# Fitting an antibody Fv to an Enterococcus Pleckstrin homology domain

The binder covers a patch of strands, loops and flanking helices on a bacterial Pleckstrin homology domain-containing protein from Enterococcus. This surface mixes hydrophobic side chains with acidic and other polar ones. The structures and outcomes described here are a model's predictions, plausible but untested by experiment.

Target sequence: MKETSFLLLQAQLRTLFPNEGLHQLAIYEDQMEKILIFSSRGLHVLEEDDLTKRPRNVYFTADCLKPFALRQNAGVFELVIETLGSRTFILAFPDQMDAHQAMQTLIDLLA

Starting Fv: VH: EVQLVESGGGLVQPGGSLRLSCAASGFFLSIYFMSWVRQAPGKGLEWVSLISIFGSTYYADSVKGRFIISRDNSKNTLYLQMNSLRAEDTAVYYCARLRSPYYFAVWGQGTTVTVSS VL: DIQLTQSPSFLSASVGDRVTITCRASQGINSPVAWYQQKPGKAPKLLIYGTSKLQSGVPSRFSGSGSGTEFKLTISSLQPEDFATYYCQQYGSSATYTFGQGTRLEIK

Predicted structure:
């Protein structure tokens, strides 16, 4: 997905949530880059639609997210975010303290 | 188009200081792990520093306590403050965007730092 | 700390040859390896990530393999534009990044 499409969609989301703190990061799912945007209300996933090749927003409300898990894998620390619909997102961090701080930050944001 | 452009290199005396900048365009710098990697003349690549998406900073032992990585998300710019410079810090310094915490996927063209009397 | 040793350090080959560069880690940490190409006066370019996955825009003649302590970059049919220095790289625990010393490839 082109970075210009991400910028446009992010601006649209900021219009919807003008006064909330947002935490944003790029991840890779099935070798495809996706952008996760967390707000106090939940998680938006910005991705490319396979059929149209256009950016789309997939939204999960906070109550659709399972409790976060931390695990160690292949030299990194992973924050695992799973939806009730069995979709999984992996945030990889270089050490345990960074992963714990990220998890606590997102828990506090979504509370 | 995704680009990284380093600047701020130059000639500096041992014990001096220098601040490198890396301007990012075509993407938001704040959503990626970002790093500095250097290459001394005629030598291989050496990792220098990393800043995580949540702001944690990491350094190679050779620069720890002397270099400070930072970023200004409003200017979409990464920085490397280099203090107490030594001759062995002479190198081309590259700014890099990571693919997850493992790989240096996007590189700038580098800026040259020469530490010499 | 992990050390990465590449072999050979220097290689001369003809266009069309199959070339293999080996990267050996001082210990196995079950971490994926990346390979980079650097041409003189230019920044490095990511070729292979995740040990065997081809970065977008990289020609299919490049491939990667390996596990444990031994990893390989293969160029199946060497082209004139493949003249470069090649580096392997591995992420270690606690935010350590290690590069091999490099392999300089010259085309005869």
């Amino acid at each position: 997905m082109k970075e210009t499409s991400f910028l446009l969609l992010q601006a649209q989301l900021r219009t919807l949530f003008p006064n909330e703190g947002l935490h944003q990061l790029a991840i890779y799912e099935d070798q495809m880059e996706k952008i996760l945007i967390f707000s106090s209300r939940g998680l938006h996933v910005l991705e490319e639609d396979d059929l149209t090749k256009r950016p789309r927003n997939v939204y999960f409300t906070a109550d659709c997210l399972k409790p976060f898990a931390l695990r160690q894998n292949a030299g990194v620390f992973e924050l695992v975010i799973e939806t009730l619909g069995s979709r999984t997102f992996i945030l990889a961090f270089p050490d345990q303290m960074d992963a714990h701080q990220a998890m606590q930050t997102l828990i506090d944001l979504l509370a | 188009e995704v680009q990284l452009v380093e600047s701020g290199g130059g000639l500096v005396q041992p014990g001096g200081s220098l601040r490198l900048s890396c301007a990012a365009s075509g993407f938001f710098l704040s959503i990626y792990f970002m790093s500095w990697v250097r290459q001394a003349p005629g030598k291989g690549l050496e990792w220098v520093s990393l800043i995580s998406i949540f702001g944690s900073t990491y350094y190679a032992d050779s620069v720890k306590g002397r270099f400070i990585i930072s970023r200004d998300n409003s200017k979409n710019t990464l920085y490397l403050q280099m203090n107490s410079l030594r001759a062995e810090d002479t190198a081309v310094y590259y700014c890099a965007r990571l693919r997850s915490p493992y790989y240096f996927a996007v590189w700038g063209q580098g800026t040259t730092v020469t530490v010499s009397s | 700390d992990i050390q990465l040793t590449q072999s050979p350090s220097f290689l001369s080959a003809s266009v069309g040859d199959r070339v293999t560069i080996t990267c050996r880690a001082s210990q196995g940490i079950n971490s994926p390896v990346a390979w980079y190409q650097q041409k003189p006066g230019k920044a490095p370019k990511l070729l292979i990530y995740g040990t065997s996955k081809l970065q977008s825009g990289v020609p299919s003649r490049f491939s990667g393999s390996g596990s444990g302590t031994e990893f390989k970059l293969t160029i199946s049919s060497l082209q004139p534009e493949d003249f470069a220095t090649y580096y392997c790289q591995q992420y270690g625990s606690s935010a350590t990044y290690t590069f091999g010393q490099g392999t300089r490839l010259e085309i005869k």

Numbering is sequential along each chain. Binder residues are marked VH or VL, and unmarked residues belong to the target.

At the start, VH CDR-H1 lies against target L7, Q10, L25, A26 and E33, while CDR-H2 reaches F93, D95, D98 and L106. CDR-H3 and CDR-L3 meet the region around target V76, A92 and P94.

## Round 1: VL S94K

Does VL S94K loosen the binder's hold on the target? No, the predicted hold is about the same.

In CDR-L3, the serine only grazes target P94 and D95. Lysine could in principle pair with that aspartate, but it finds no steady partner. Contacts shift elsewhere with no net benefit, and the serine stays.

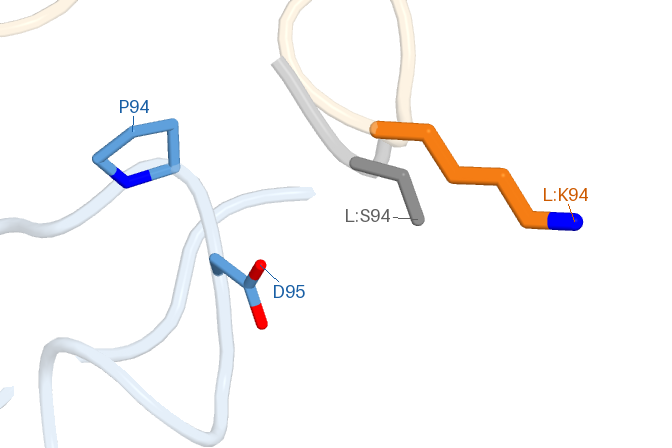
VL S94K near target P94 and D95, with the old side chain gray, the new one orange and target residues blue. Each close-up shows one of several predicted models, with close polar atoms joined by dashes; the discussion ignores those that don't recur across predictions.

## Round 2: VH S52D

Is this binder improved by VH S52D? It appears not; predicted binding is far worse.

The CDR-H2 serine hydrogen-bonds to target D98. With aspartate there, the binder can no longer be placed reliably. The likely cause is repulsion between neighboring carboxylates, and the swap is dropped.

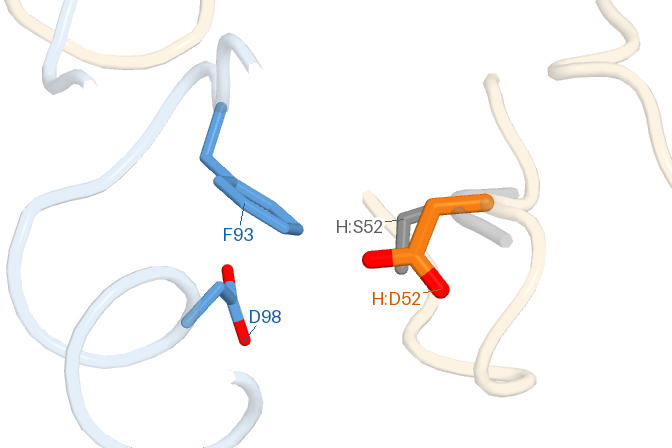
VH S52D with target F93 and D98.

## Round 3: VH S52T

How does VH S52T change binding? It leaves predicted binding much as it is.

Threonine gives up the hydrogen bond to target D98 and rests against P94 instead. That bond therefore seems replaceable, which suggests that aspartate's trouble is its charge. The best design so far keeps serine.

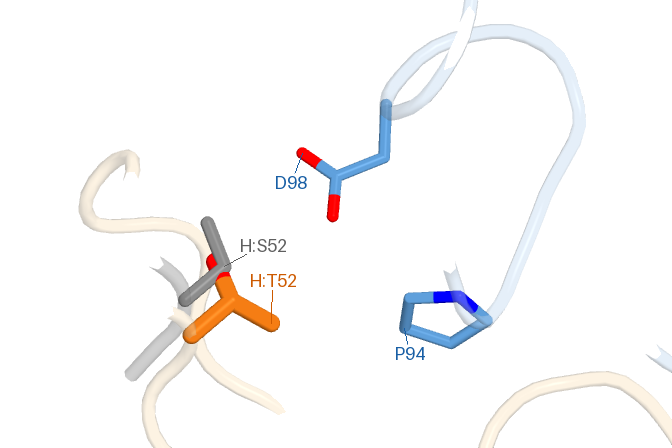
VH S52T with target P94 and D98.

## Round 4: VH F28I

Does VH F28I reduce the grip on the target? No, the modelled grip is essentially unaffected.

In CDR-H1, phenylalanine lies against target L7 and Q10, whereas isoleucine meets F6 and L7. Either hydrophobic side chain seems to suit this helix, so the swap is not carried forward.

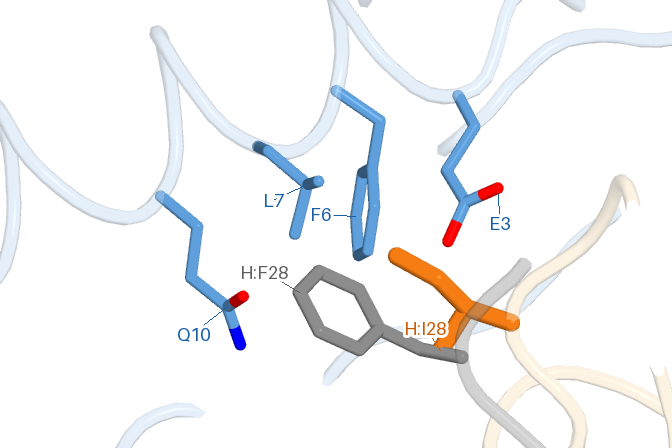
VH F28I with target E3, F6, L7 and Q10.

## Round 5: VL A95F

Does VL A95F make a better binder? Apparently not; computed binding falls sharply.

The CDR-L3 alanine sits against target P94, which VH F33, VH L50, VH Y58 and VL Y91 also surround. Phenylalanine leaves no trustworthy model of the complex, probably because this crowded spot lacks room for another ring. Alanine stays.

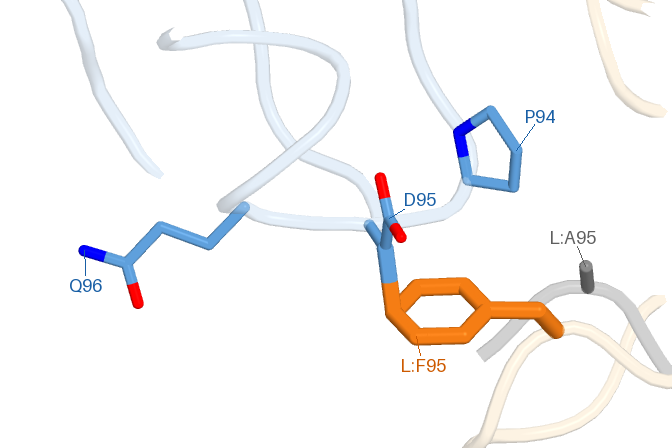
VL A95F with target P94, D95 and Q96.

## Round 6: VL Y91D

What does VL Y91D do to binding? It erodes predicted binding severely.

This CDR-L3 tyrosine covers target G75, V76 and P94 and hydrogen-bonds to the P94 backbone. With aspartate, no dependable bound arrangement emerges. A short, charged side chain is presumably a poor cover for a nonpolar patch, and the tyrosine is retained.

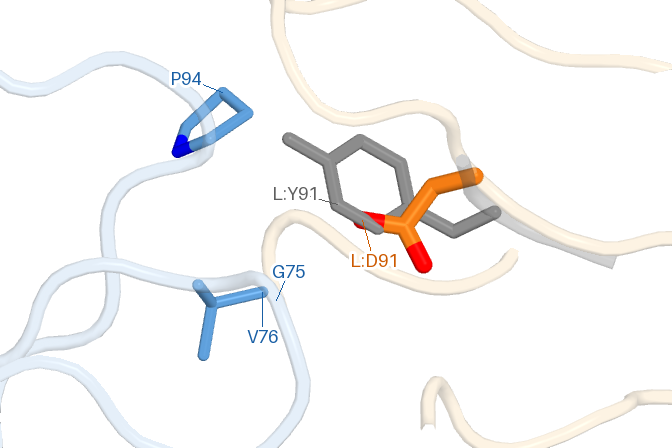
VL Y91D with target G75, V76 and P94.

## Round 7: VH I53V

May I ask whether VH I53V weakens the hold? No, the predicted hold becomes firmer.

The CDR-H2 isoleucine touches target L25 and F93, while valine, a carbon shorter, keeps only L25. Elsewhere, VH F28 and VH I31 gain contact with target F6, and VH S56 settles against D98. Perhaps the smaller side chain lets neighboring loops seat better. This becomes the best design so far.

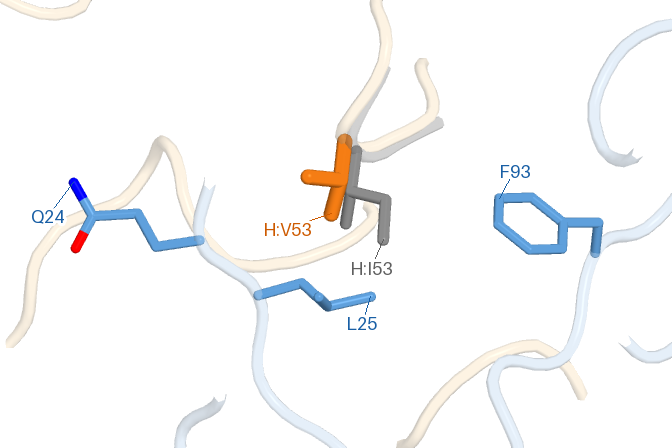
VH I53V with target Q24, L25 and F93.

## Round 8: VH S100G

Is the design improved by VH S100G? It appears so; predicted binding strengthens.

Serine and glycine alike only skim target Y28, and VH S56 loses its packing against D98, so the contacts do not explain the gain. Glycine may let CDR-H3 bend more comfortably. The swap is carried forward with VH I53V.

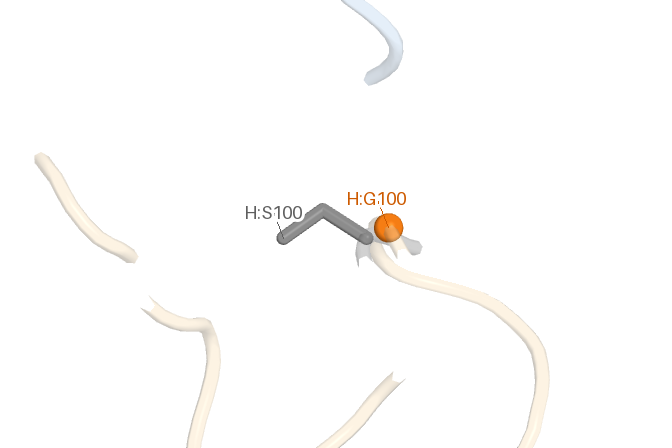
VH S100G, with no target residue near enough to be shown.

## Round 9: VH Y102T

How, does VH Y102T change binding? It boosts computed binding.

By now, this CDR-H3 tyrosine contacts target V76 and A92 and hydrogen-bonds to the F93 backbone. Threonine merely brushes V76. In exchange, VH F33 gains contact with target F93, and VL Y91 with G75 and V76. Removing a bulky ring may let those other rings settle in. The swap joins the best design so far.

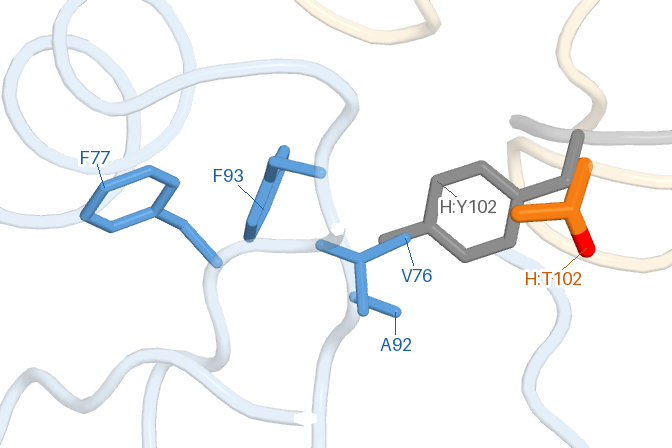
VH Y102T with target V76, F77, A92 and F93.

## Round 10: VL L54F

Does VL L54F lessen the hold on the target? No, the expected hold hardly changes.

This CDR-L2 position is at the rim, where both leucine and phenylalanine make only glancing contact with target Q31. The ring seems to have nothing to cover, and leucine stays.

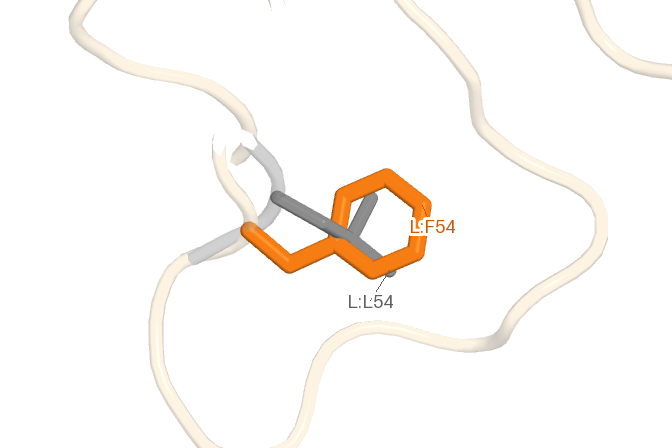
VL L54F, with no target residue near enough to be shown.

## Round 11: VL Y91E

Is the binder any better with VL Y91E? It seems not; modelled binding worsens greatly.

Glutamate still reaches target P94 but loses the tyrosine's contacts with G75 and V76 and its hydrogen bond. VL A95 gains contact with P94 as VH L50 loses it. Although longer than aspartate, glutamate apparently cannot stand in for a broad, uncharged ring either. The swap is dropped.

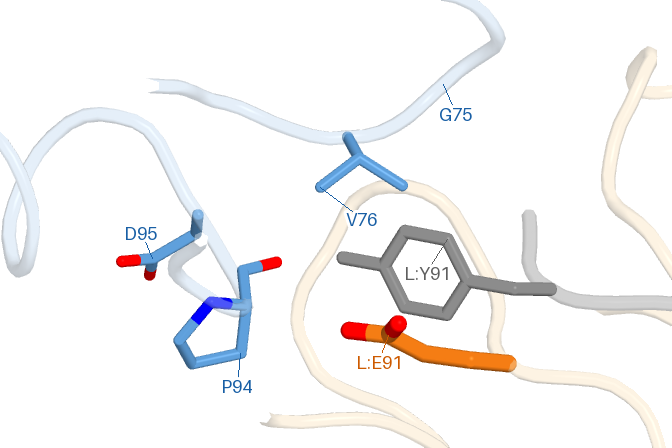
VL Y91E with target G75, V76, P94 and D95.

## Round 12: VL S31G

What effect does VL S31G have? It leaves predicted binding about where it was.

The CDR-L1 serine scarcely reaches target A74, and the same holds for glycine. The hydroxyl appears to contribute little here, and the best design so far is unchanged.

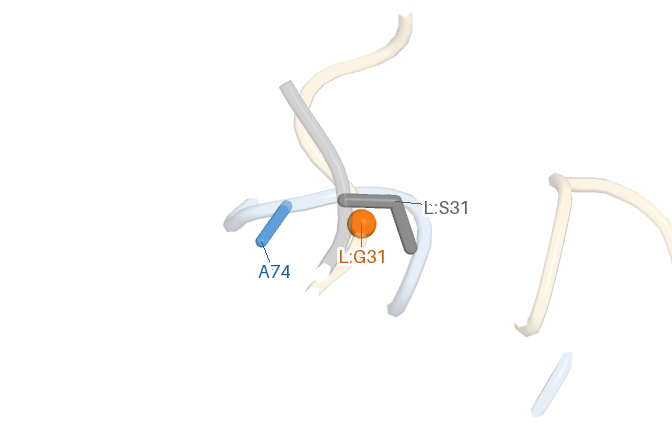
VL S31G with target A74.

## Round 13: VL Y91F

Does VL Y91F reduce how well the binder holds on? No, the computed hold is much the same.

Phenylalanine keeps the contacts with target G75, V76 and P94 but has no hydroxyl for the hydrogen bond. VL A95 meanwhile forms a backbone hydrogen bond with P94. Set beside the acidic swaps, this suggests that the ring matters more than its hydroxyl. With no gain, tyrosine stays.

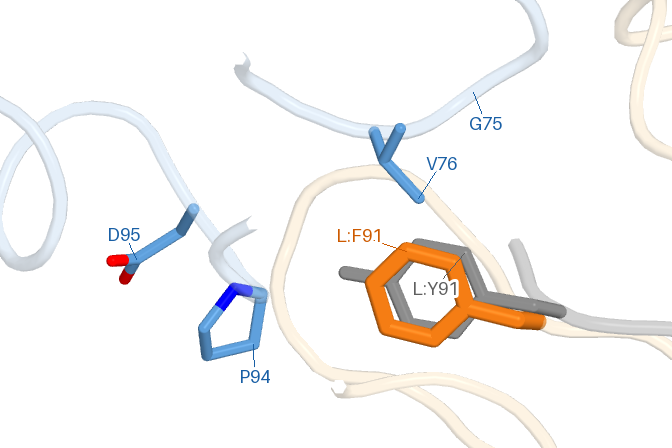
VL Y91F with target G75, V76, P94 and D95.

## Round 14: VL N30D

Is this binder helped by VL N30D? It appears not; predicted binding barely moves.

Asparagine and aspartate both sit at the fringe of CDR-L1, just grazing target A74. A negative charge is probably tolerated here because it can stay in water. The swap is not kept.

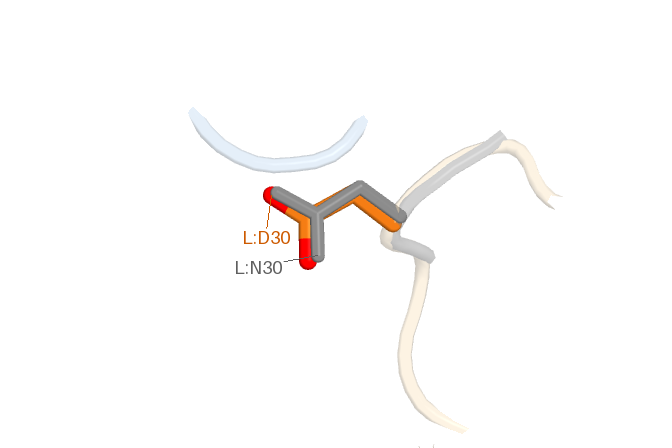
VL N30D, with no target residue near enough to be shown.

## Round 15: VL S94G

How does VL S94G alter binding? It leaves modelled binding roughly as is.

Where serine lightly touches target P94 and D95, glycine makes a backbone hydrogen bond with P94. Its extra flexibility may offset that bond, and serine is retained.

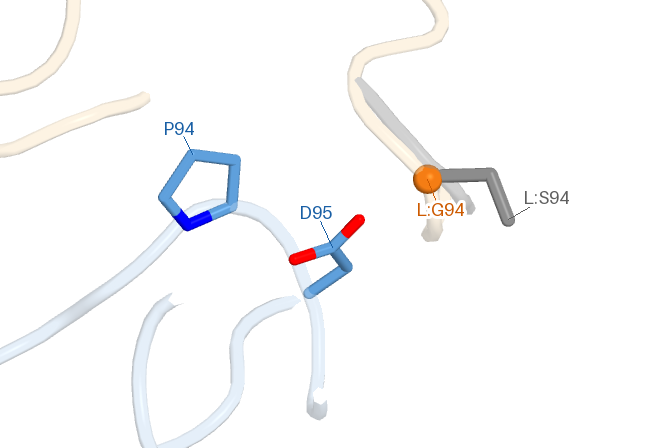
VL S94G with target P94 and D95.

## What this target wants from a binder

The best design overall carries VH I53V/S100G/Y102T and is predicted to bind far better than the starting Fv, with a confidently modelled interface.

Final Fv: VH: EVQLVESGGGLVQPGGSLRLSCAASGFFLSIYFMSWVRQAPGKGLEWVSLISVFGSTYYADSVKGRFIISRDNSKNTLYLQMNSLRAEDTAVYYCARLRGPTYFAVWGQGTTVTVSS VL: DIQLTQSPSFLSASVGDRVTITCRASQGINSPVAWYQQKPGKAPKLLIYGTSKLQSGVPSRFSGSGSGTEFKLTISSLQPEDFATYYCQQYGSSATYTFGQGTRLEIK

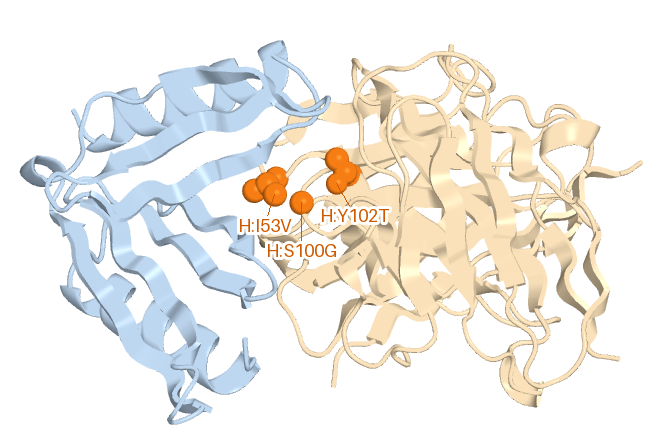
The whole final complex, with the target pale blue, the binder pale orange and side chains that differ from the start as orange spheres.

The predictions favor a close, largely hydrophobic fit around target F93 and P94, built from VH F33, VH L50, VH Y58, VH P101 and VL Y91. VL position 91 wants an aromatic ring, whether tyrosine or phenylalanine, over target G75, V76 and P94. VH position 28 takes phenylalanine or isoleucine against target L7, and VH position 52 takes a small, neutral serine or threonine.

Other modelled contacts were never tested by a swap. VH I31 lies across target Q24 to A26, and VH F54 covers F93, A102 and L106. VH Y32, VH S56 and VH Y58 hydrogen-bond to target E33, D98 and D95, respectively.

The models also favor smaller residues at particular sites: valine at VH 53, glycine at VH 100 and threonine at VH 102. They disfavor aspartate at VH 52 beside target D98, either acid at VL 91, and a bulky ring at VL 95. The swaps tried at the rim, at VL 30, 31, 54 and 94, make little predicted difference.